# Minibinder interface review: Klebsiella Clp protease

The target was the ATP-dependent Clp protease proteolytic subunit from Klebsiella.

Target sequence: MITLENEAQPRSIQTQESIFIEEKAFRSRMVLVFGNITDTIASDTVRRLLTLDAESNAPITMIISSPGGHLESGDVIHDVSRFVSSPVNMVGTGWVGSAATHLYLGAPRVRRFCLPQTRFLIHQPSGGTGGAASDIALQAAEIIKARERIAGDAANLLI

Starting binder: MSDLTDEELEENFSDVEILDKPTIELLDGDRMRIISSEKEVIVDISRVALIFDARTGKVRVYRLR

Binding was never measured; every structure and effect described here came from a prediction model.

## Strand 2, the loops and strand 5

With S2D, I24V and L26K applied to the binder, predicted binding went up, and this mutant became the working design. On strand 2, the smaller V24 kept the target's A140 and A141 but let go of A137 and I144, while K26 lay against S134 and A137 as leucine had. Position 2 lost a faint contact with target P67. Binder L4 and D53 newly reached target H123 and R119, but no single mutation clearly explained the gain.

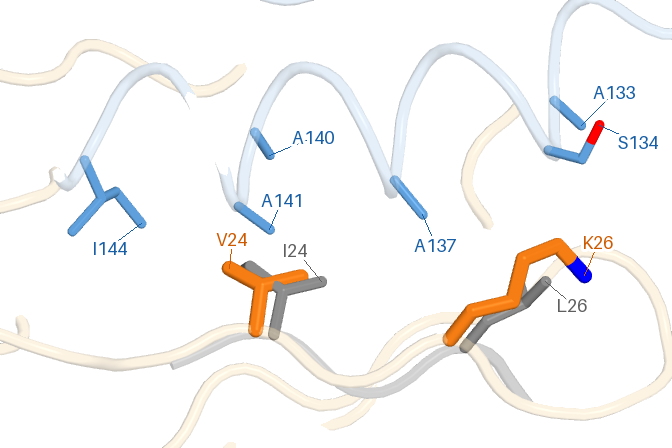
I24V and L26K near target S134, A137, A140, A141 and I144, with old side chains in gray, new ones in orange and target residues in blue. Here and below, any dashes link polar atoms that lie close in one sampled model; a bond that most other predictions lack is treated as absent in the text.

On the next prediction, K21I, D30N and T56A made binding weaker, and they were dropped. I21 removed a positive charge near target R147, which might have been expected to help. However, N30 lost the aspartate's contact with target A133, as did binder I45. Position 56 only grazed R147 either way. A looser hold around A133 may have outweighed the salt bridges gained elsewhere.

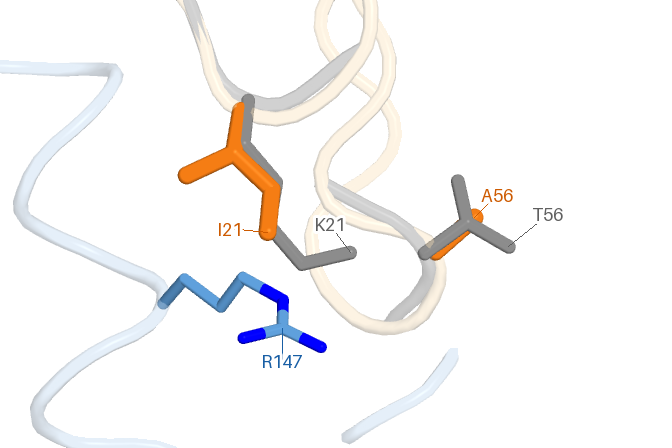
K21I and T56A beside target R147.

The model suggested that A49W with F52N left affinity lower than in the working design. W49 settled against target L121 and H123, but binder L4 lost both, as though displaced. On strand 5, N52 kept the backbone hydrogen bond to target F120 and bonded to the backbone of I143 and A146. It gave up phenylalanine's nonpolar contacts with F120, I143 and I144, probably a poor trade on so hydrophobic a surface.

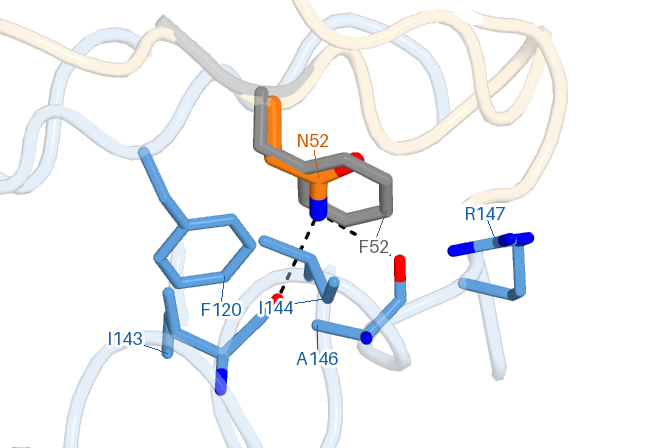
F52N among target F120, I143, I144, A146 and R147.

## The N-terminus and positions 52 to 56

When D3S and A54M were applied, computed binding rose, and both were carried forward. Alanine's side chain had reached only target T118. M54 added C114, F120, I143, A146 and R147 while keeping the backbone bonds, apparently filling an underused pocket. S3 gave up the aspartate's hydrogen bonds, but neighboring D2 now bonded to target H123 and the backbone of G69. Either change could have contributed.

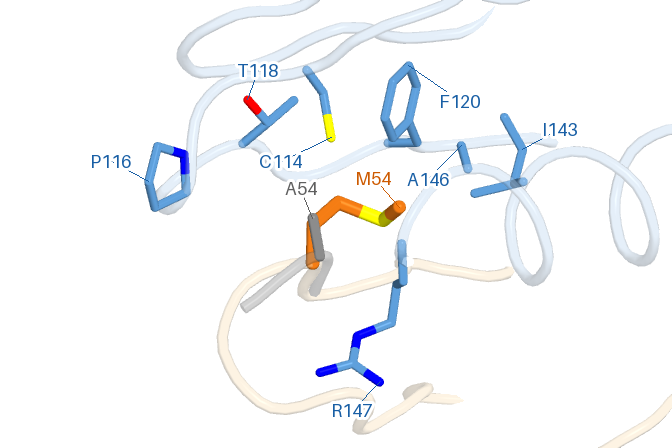
A54M with target C114, T118, F120, I143, A146 and R147.

By prediction, D2T, F52D and R55M made binding far weaker. T2 lost the aspartate's hold on the target, including the bonds to G69 and H123. D52 formed a salt bridge with target R147, but of the ring's contacts with F120, I122, A140, I143 and I144, only I143 remained. M55 kept its backbone bond to target P116 and lost the one to R147. The new ion pair seemed little compensation for two stripped sites.

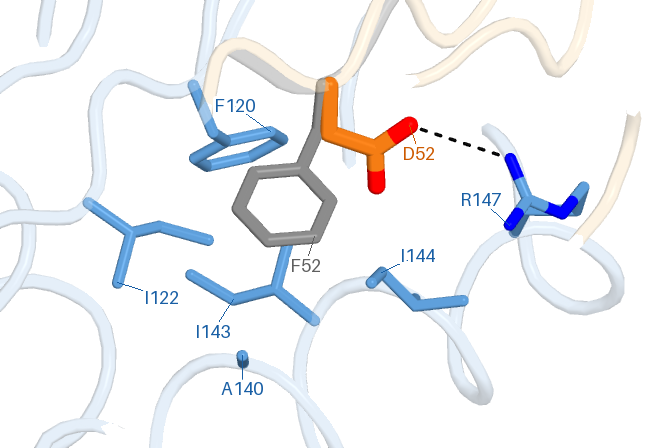
F52D with target F120, I122, A140, I143, I144 and R147.

The model put affinity far lower for the mutant carrying M32G, F52M and T56D. G32 had no side chain to meet target A137, and glycine may also have destabilized strand 3. M52 retained most of phenylalanine's partners but lost side-chain contact with target F120. D56, like threonine, only brushed R147. The binder's D6 salt bridge to target R119 also disappeared, so the damage was spread widely.

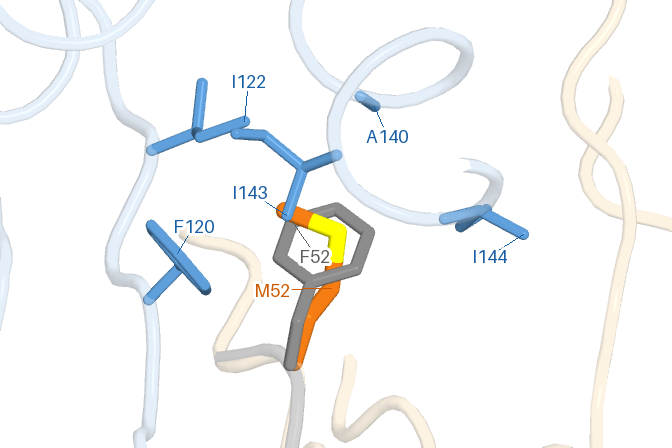
F52M against target F120, I122, A140, I143 and I144.

## Helix 1, position 45 and the hydrophobic center

Once D6E and I45K were introduced, predicted binding went up, giving a new working design. In helix 1, the longer E6 kept the salt bridge to target R119 and also reached W95. K45 lost isoleucine's contact with target A133 but stayed against I136 and paired with D135, which binder K26 now engaged too. Lysine plausibly suited this spot because it offers both a nonpolar stem and a charged tip.

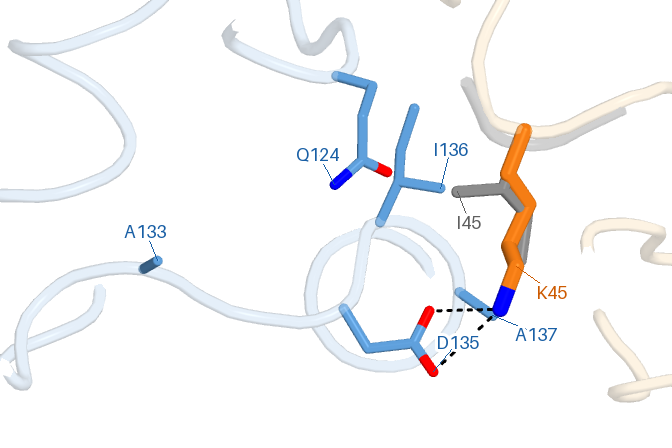
I45K near target A133, D135, I136 and A137.

E6Q, I51L and F52W together made binding weaker in the prediction, and the mutant was set aside. Neutral Q6 still touched target W95 but could not form the R119 salt bridge. L51 kept W95 and exchanged R119 for L121. W52, though larger, found no new partners and lost side-chain contact with target F120. New backbone bonds from binder L4 to target P67 and W95 did not offset these losses.

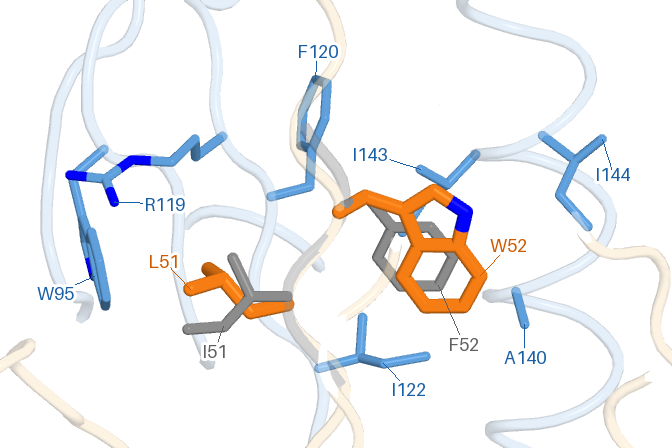
F52W and I51L with target W95, R119, F120, I122, A140, I143 and I144.

The model indicated that M32W with D53H left affinity lower than before. W32 met the same target residues as methionine, I136 and A137, and H53 lay against R119 as aspartate had. Elsewhere, binder V24 lost target A137, K45 lost its salt bridge to D135, and R55 lost its backbone bond to R147. The bulky indole may have disturbed its neighbors without adding anything.

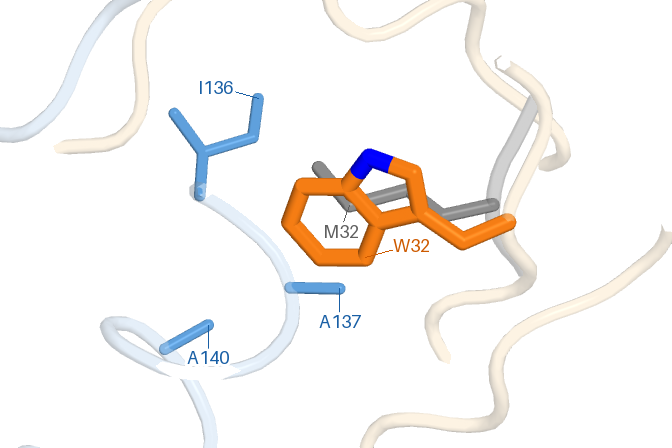
M32W beside target I136, A137 and A140.

With S3G and F52Y applied, modelled binding fell sharply. G3 only skimmed the target loop where serine had rested on G68. Y52 hydrogen-bonded to the backbone of target I144 and touched R147, but lost I122 and A140. Binder L50 also lost its side-chain contact with I122, and M54 lost I143. The added hydroxyl seemed to shift the ring and loosen the whole cluster.

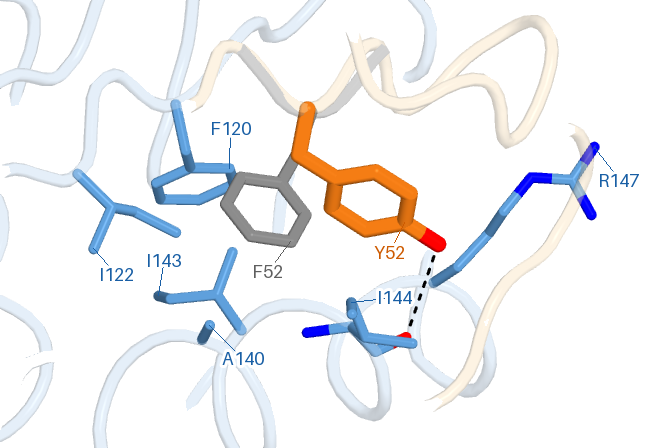
F52Y among target F120, I122, A140, I143, I144 and R147.

On this prediction, S3G, K45P and F52I made binding weaker. G3 again made only glancing contacts. P45 stayed against target I136 but had no charge to offer D135. I52 kept target A140, I143 and I144, yet its side chain missed F120 and I122, and binder L50 again slipped off I122. Being hydrophobic was perhaps insufficient without the ring's reach.

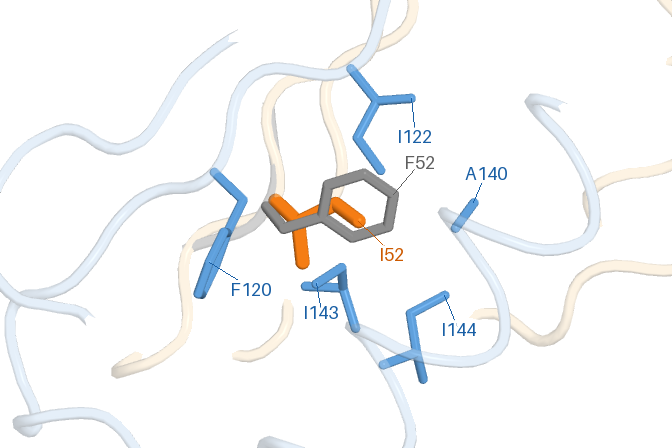
F52I with target F120, I122, A140, I143 and I144.

The model suggested that K45R with F52Y left affinity far below that of the working design. R45 kept target I136 but, despite its charge, did not reproduce the D135 salt bridge. Y52 lost side-chain contact with target F120, I122 and A140, and binder L50 and M54 loosened as in the earlier tyrosine mutant. Two large drops with different accompanying mutations implicated tyrosine, without isolating it.

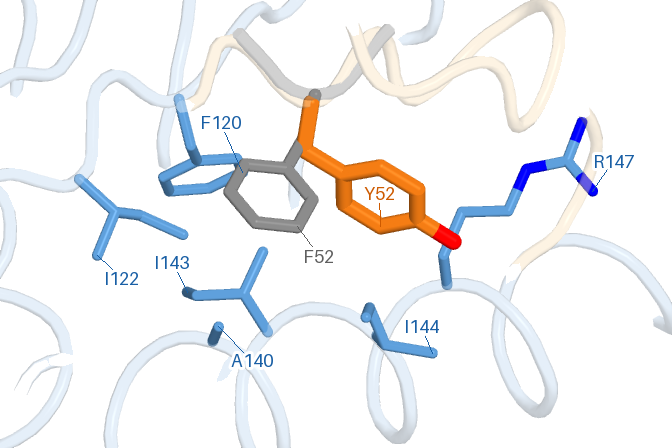
F52Y beside target F120, I122, A140, I143, I144 and R147.

## The N-terminal loop and strand 5

When L4M and I51L were applied, predicted binding increased, and both entered the working design. M4 kept leucine's contacts with target L121 and H123 and added backbone hydrogen bonds to P67, W95 and S98. Binder S3 and T5 also engaged P67. L51 again traded target R119 for L121 while retaining W95. Some of these backbone bonds had appeared in the earlier I51L mutant, so methionine alone could not be credited.

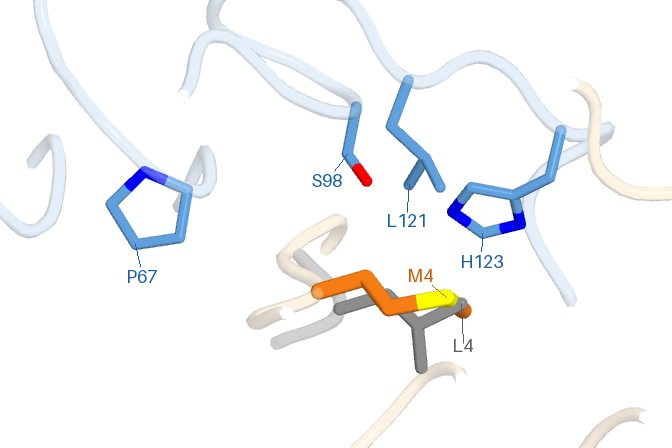
L4M with target P67, S98, L121 and H123.

L50V and M54F made binding weaker by this prediction. V50 kept both the backbone bond and the side-chain contact that leucine had made with target I122. F54 retained most of methionine's pocket, exchanging contact with target T118 for I150. The contacts did not clearly explain the decline, though a rigid ring may fit less comfortably than a flexible chain.

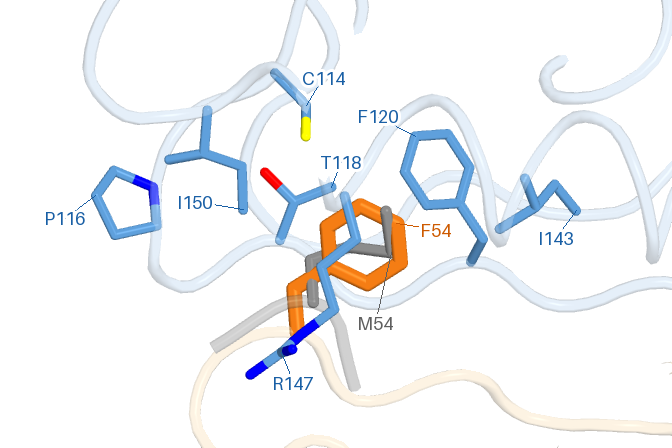
M54F among target C114, T118, F120, I143, R147 and I150.

The model left affinity far lower with D2N, L50K and M54F. N2 kept backbone bonds to target G69 and A99 but lost the aspartate's other contacts, including the hydrogen bond to H123. K50 kept only its backbone bond to target I122, placing a charge beside a nonpolar residue. F54 lost contact with target T118 and A146 and the backbone bond to R147. The changes at 2 and 50 plausibly deepened the loss relative to the preceding mutant.

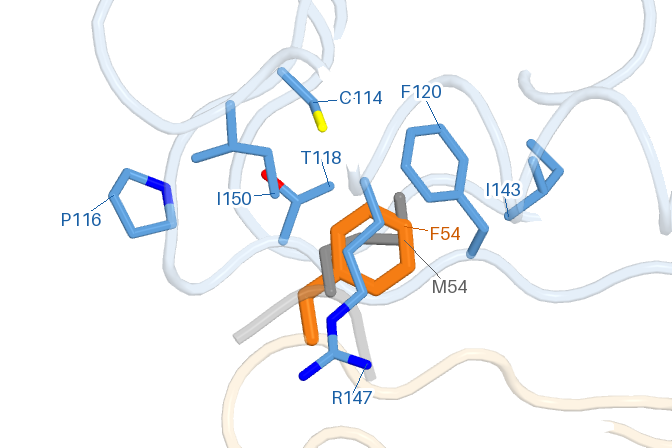
M54F near target C114, T118, F120, I143 and R147.

With F52R and D53M applied, computed binding went down. R52 hydrogen-bonded to the backbone of target I144, but its side chain lost F120, I122 and A140 and brought a positive charge close to R147. M53 made firmer contact with target R119 than aspartate had, while binder M54 lost I143 and its backbone bond to R147. Repulsion and poorer nonpolar contact were the likely costs.

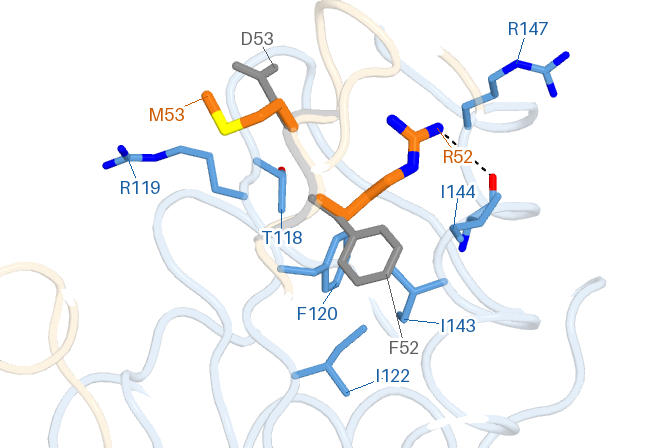
F52R and D53M with target R119, F120, I122, I143, I144 and R147.

On this prediction, K26E and L51A made binding weaker. E26 replaced a salt bridge to target D135 with two negative charges in close proximity. A51 was too short to rest against target W95 and L121 as leucine had, and binder M4 lost contact with H123. Both mutations removed plausible support, and their shares could not be separated.

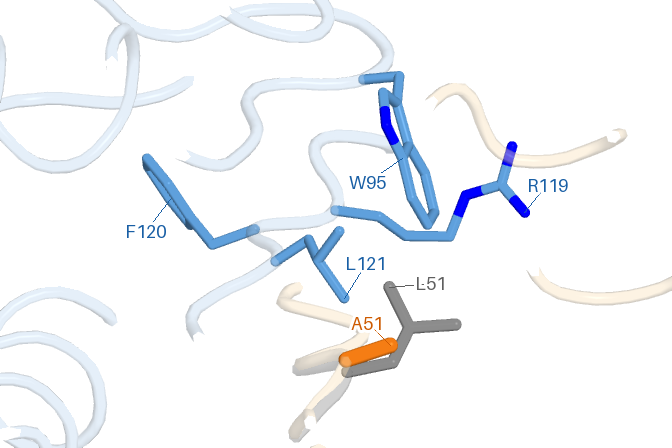
L51A facing target W95, R119, F120 and L121.

## The interface as a whole

The best design carried S2D, D3S, L4M, D6E, I24V, L26K, I45K, I51L and A54M. It was predicted to bind far better than the starting binder, with a confidently modelled interface.

Final binder: MDSMTEEELEENFSDVEILDKPTVEKLDGDRMRIISSEKEVIVDKSRVALLFDMRTGKVRVYRLR

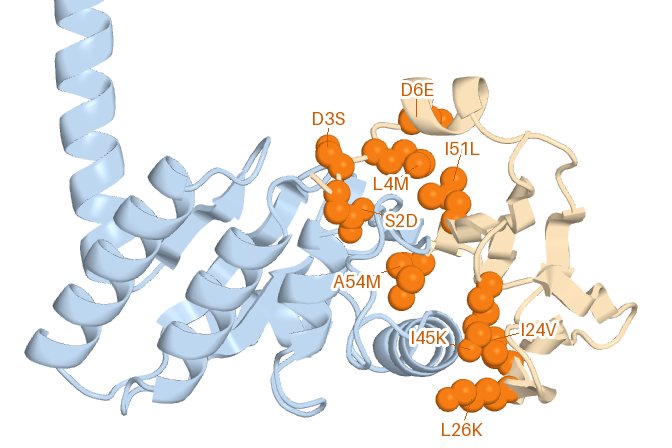
The final complex, with the target in pale blue, the binder in pale orange and side chains that differ from the start as orange spheres.

The predictions favored a backbone-bonded edge running from binder positions 50, 52, 54 and 55 to target I122, F120, T118 and P116, supported by well-fitted nonpolar side chains. These were leucine at 50 against I122, leucine at 51 against W95 and L121, phenylalanine at 52 spanning F120, I122, A140, I143 and I144, and methionine in the pocket at 54. Every mutant that replaced F52 fared worse, although each carried other mutations.

Around that center, the model preferred aspartate at 2 for target H123, methionine at 4 against L121 and H123, glutamate at 6 for R119, and lysines at 26 and 45 for D135. Valine at 24 and methionine at 32 covered target A137. The predictions argued against polar or charged groups at 50 and 52, including tyrosine's hydroxyl, and against negative charge near D135, shortened side chains at 32 and 51, and bulky rings at 32, 49 and 54.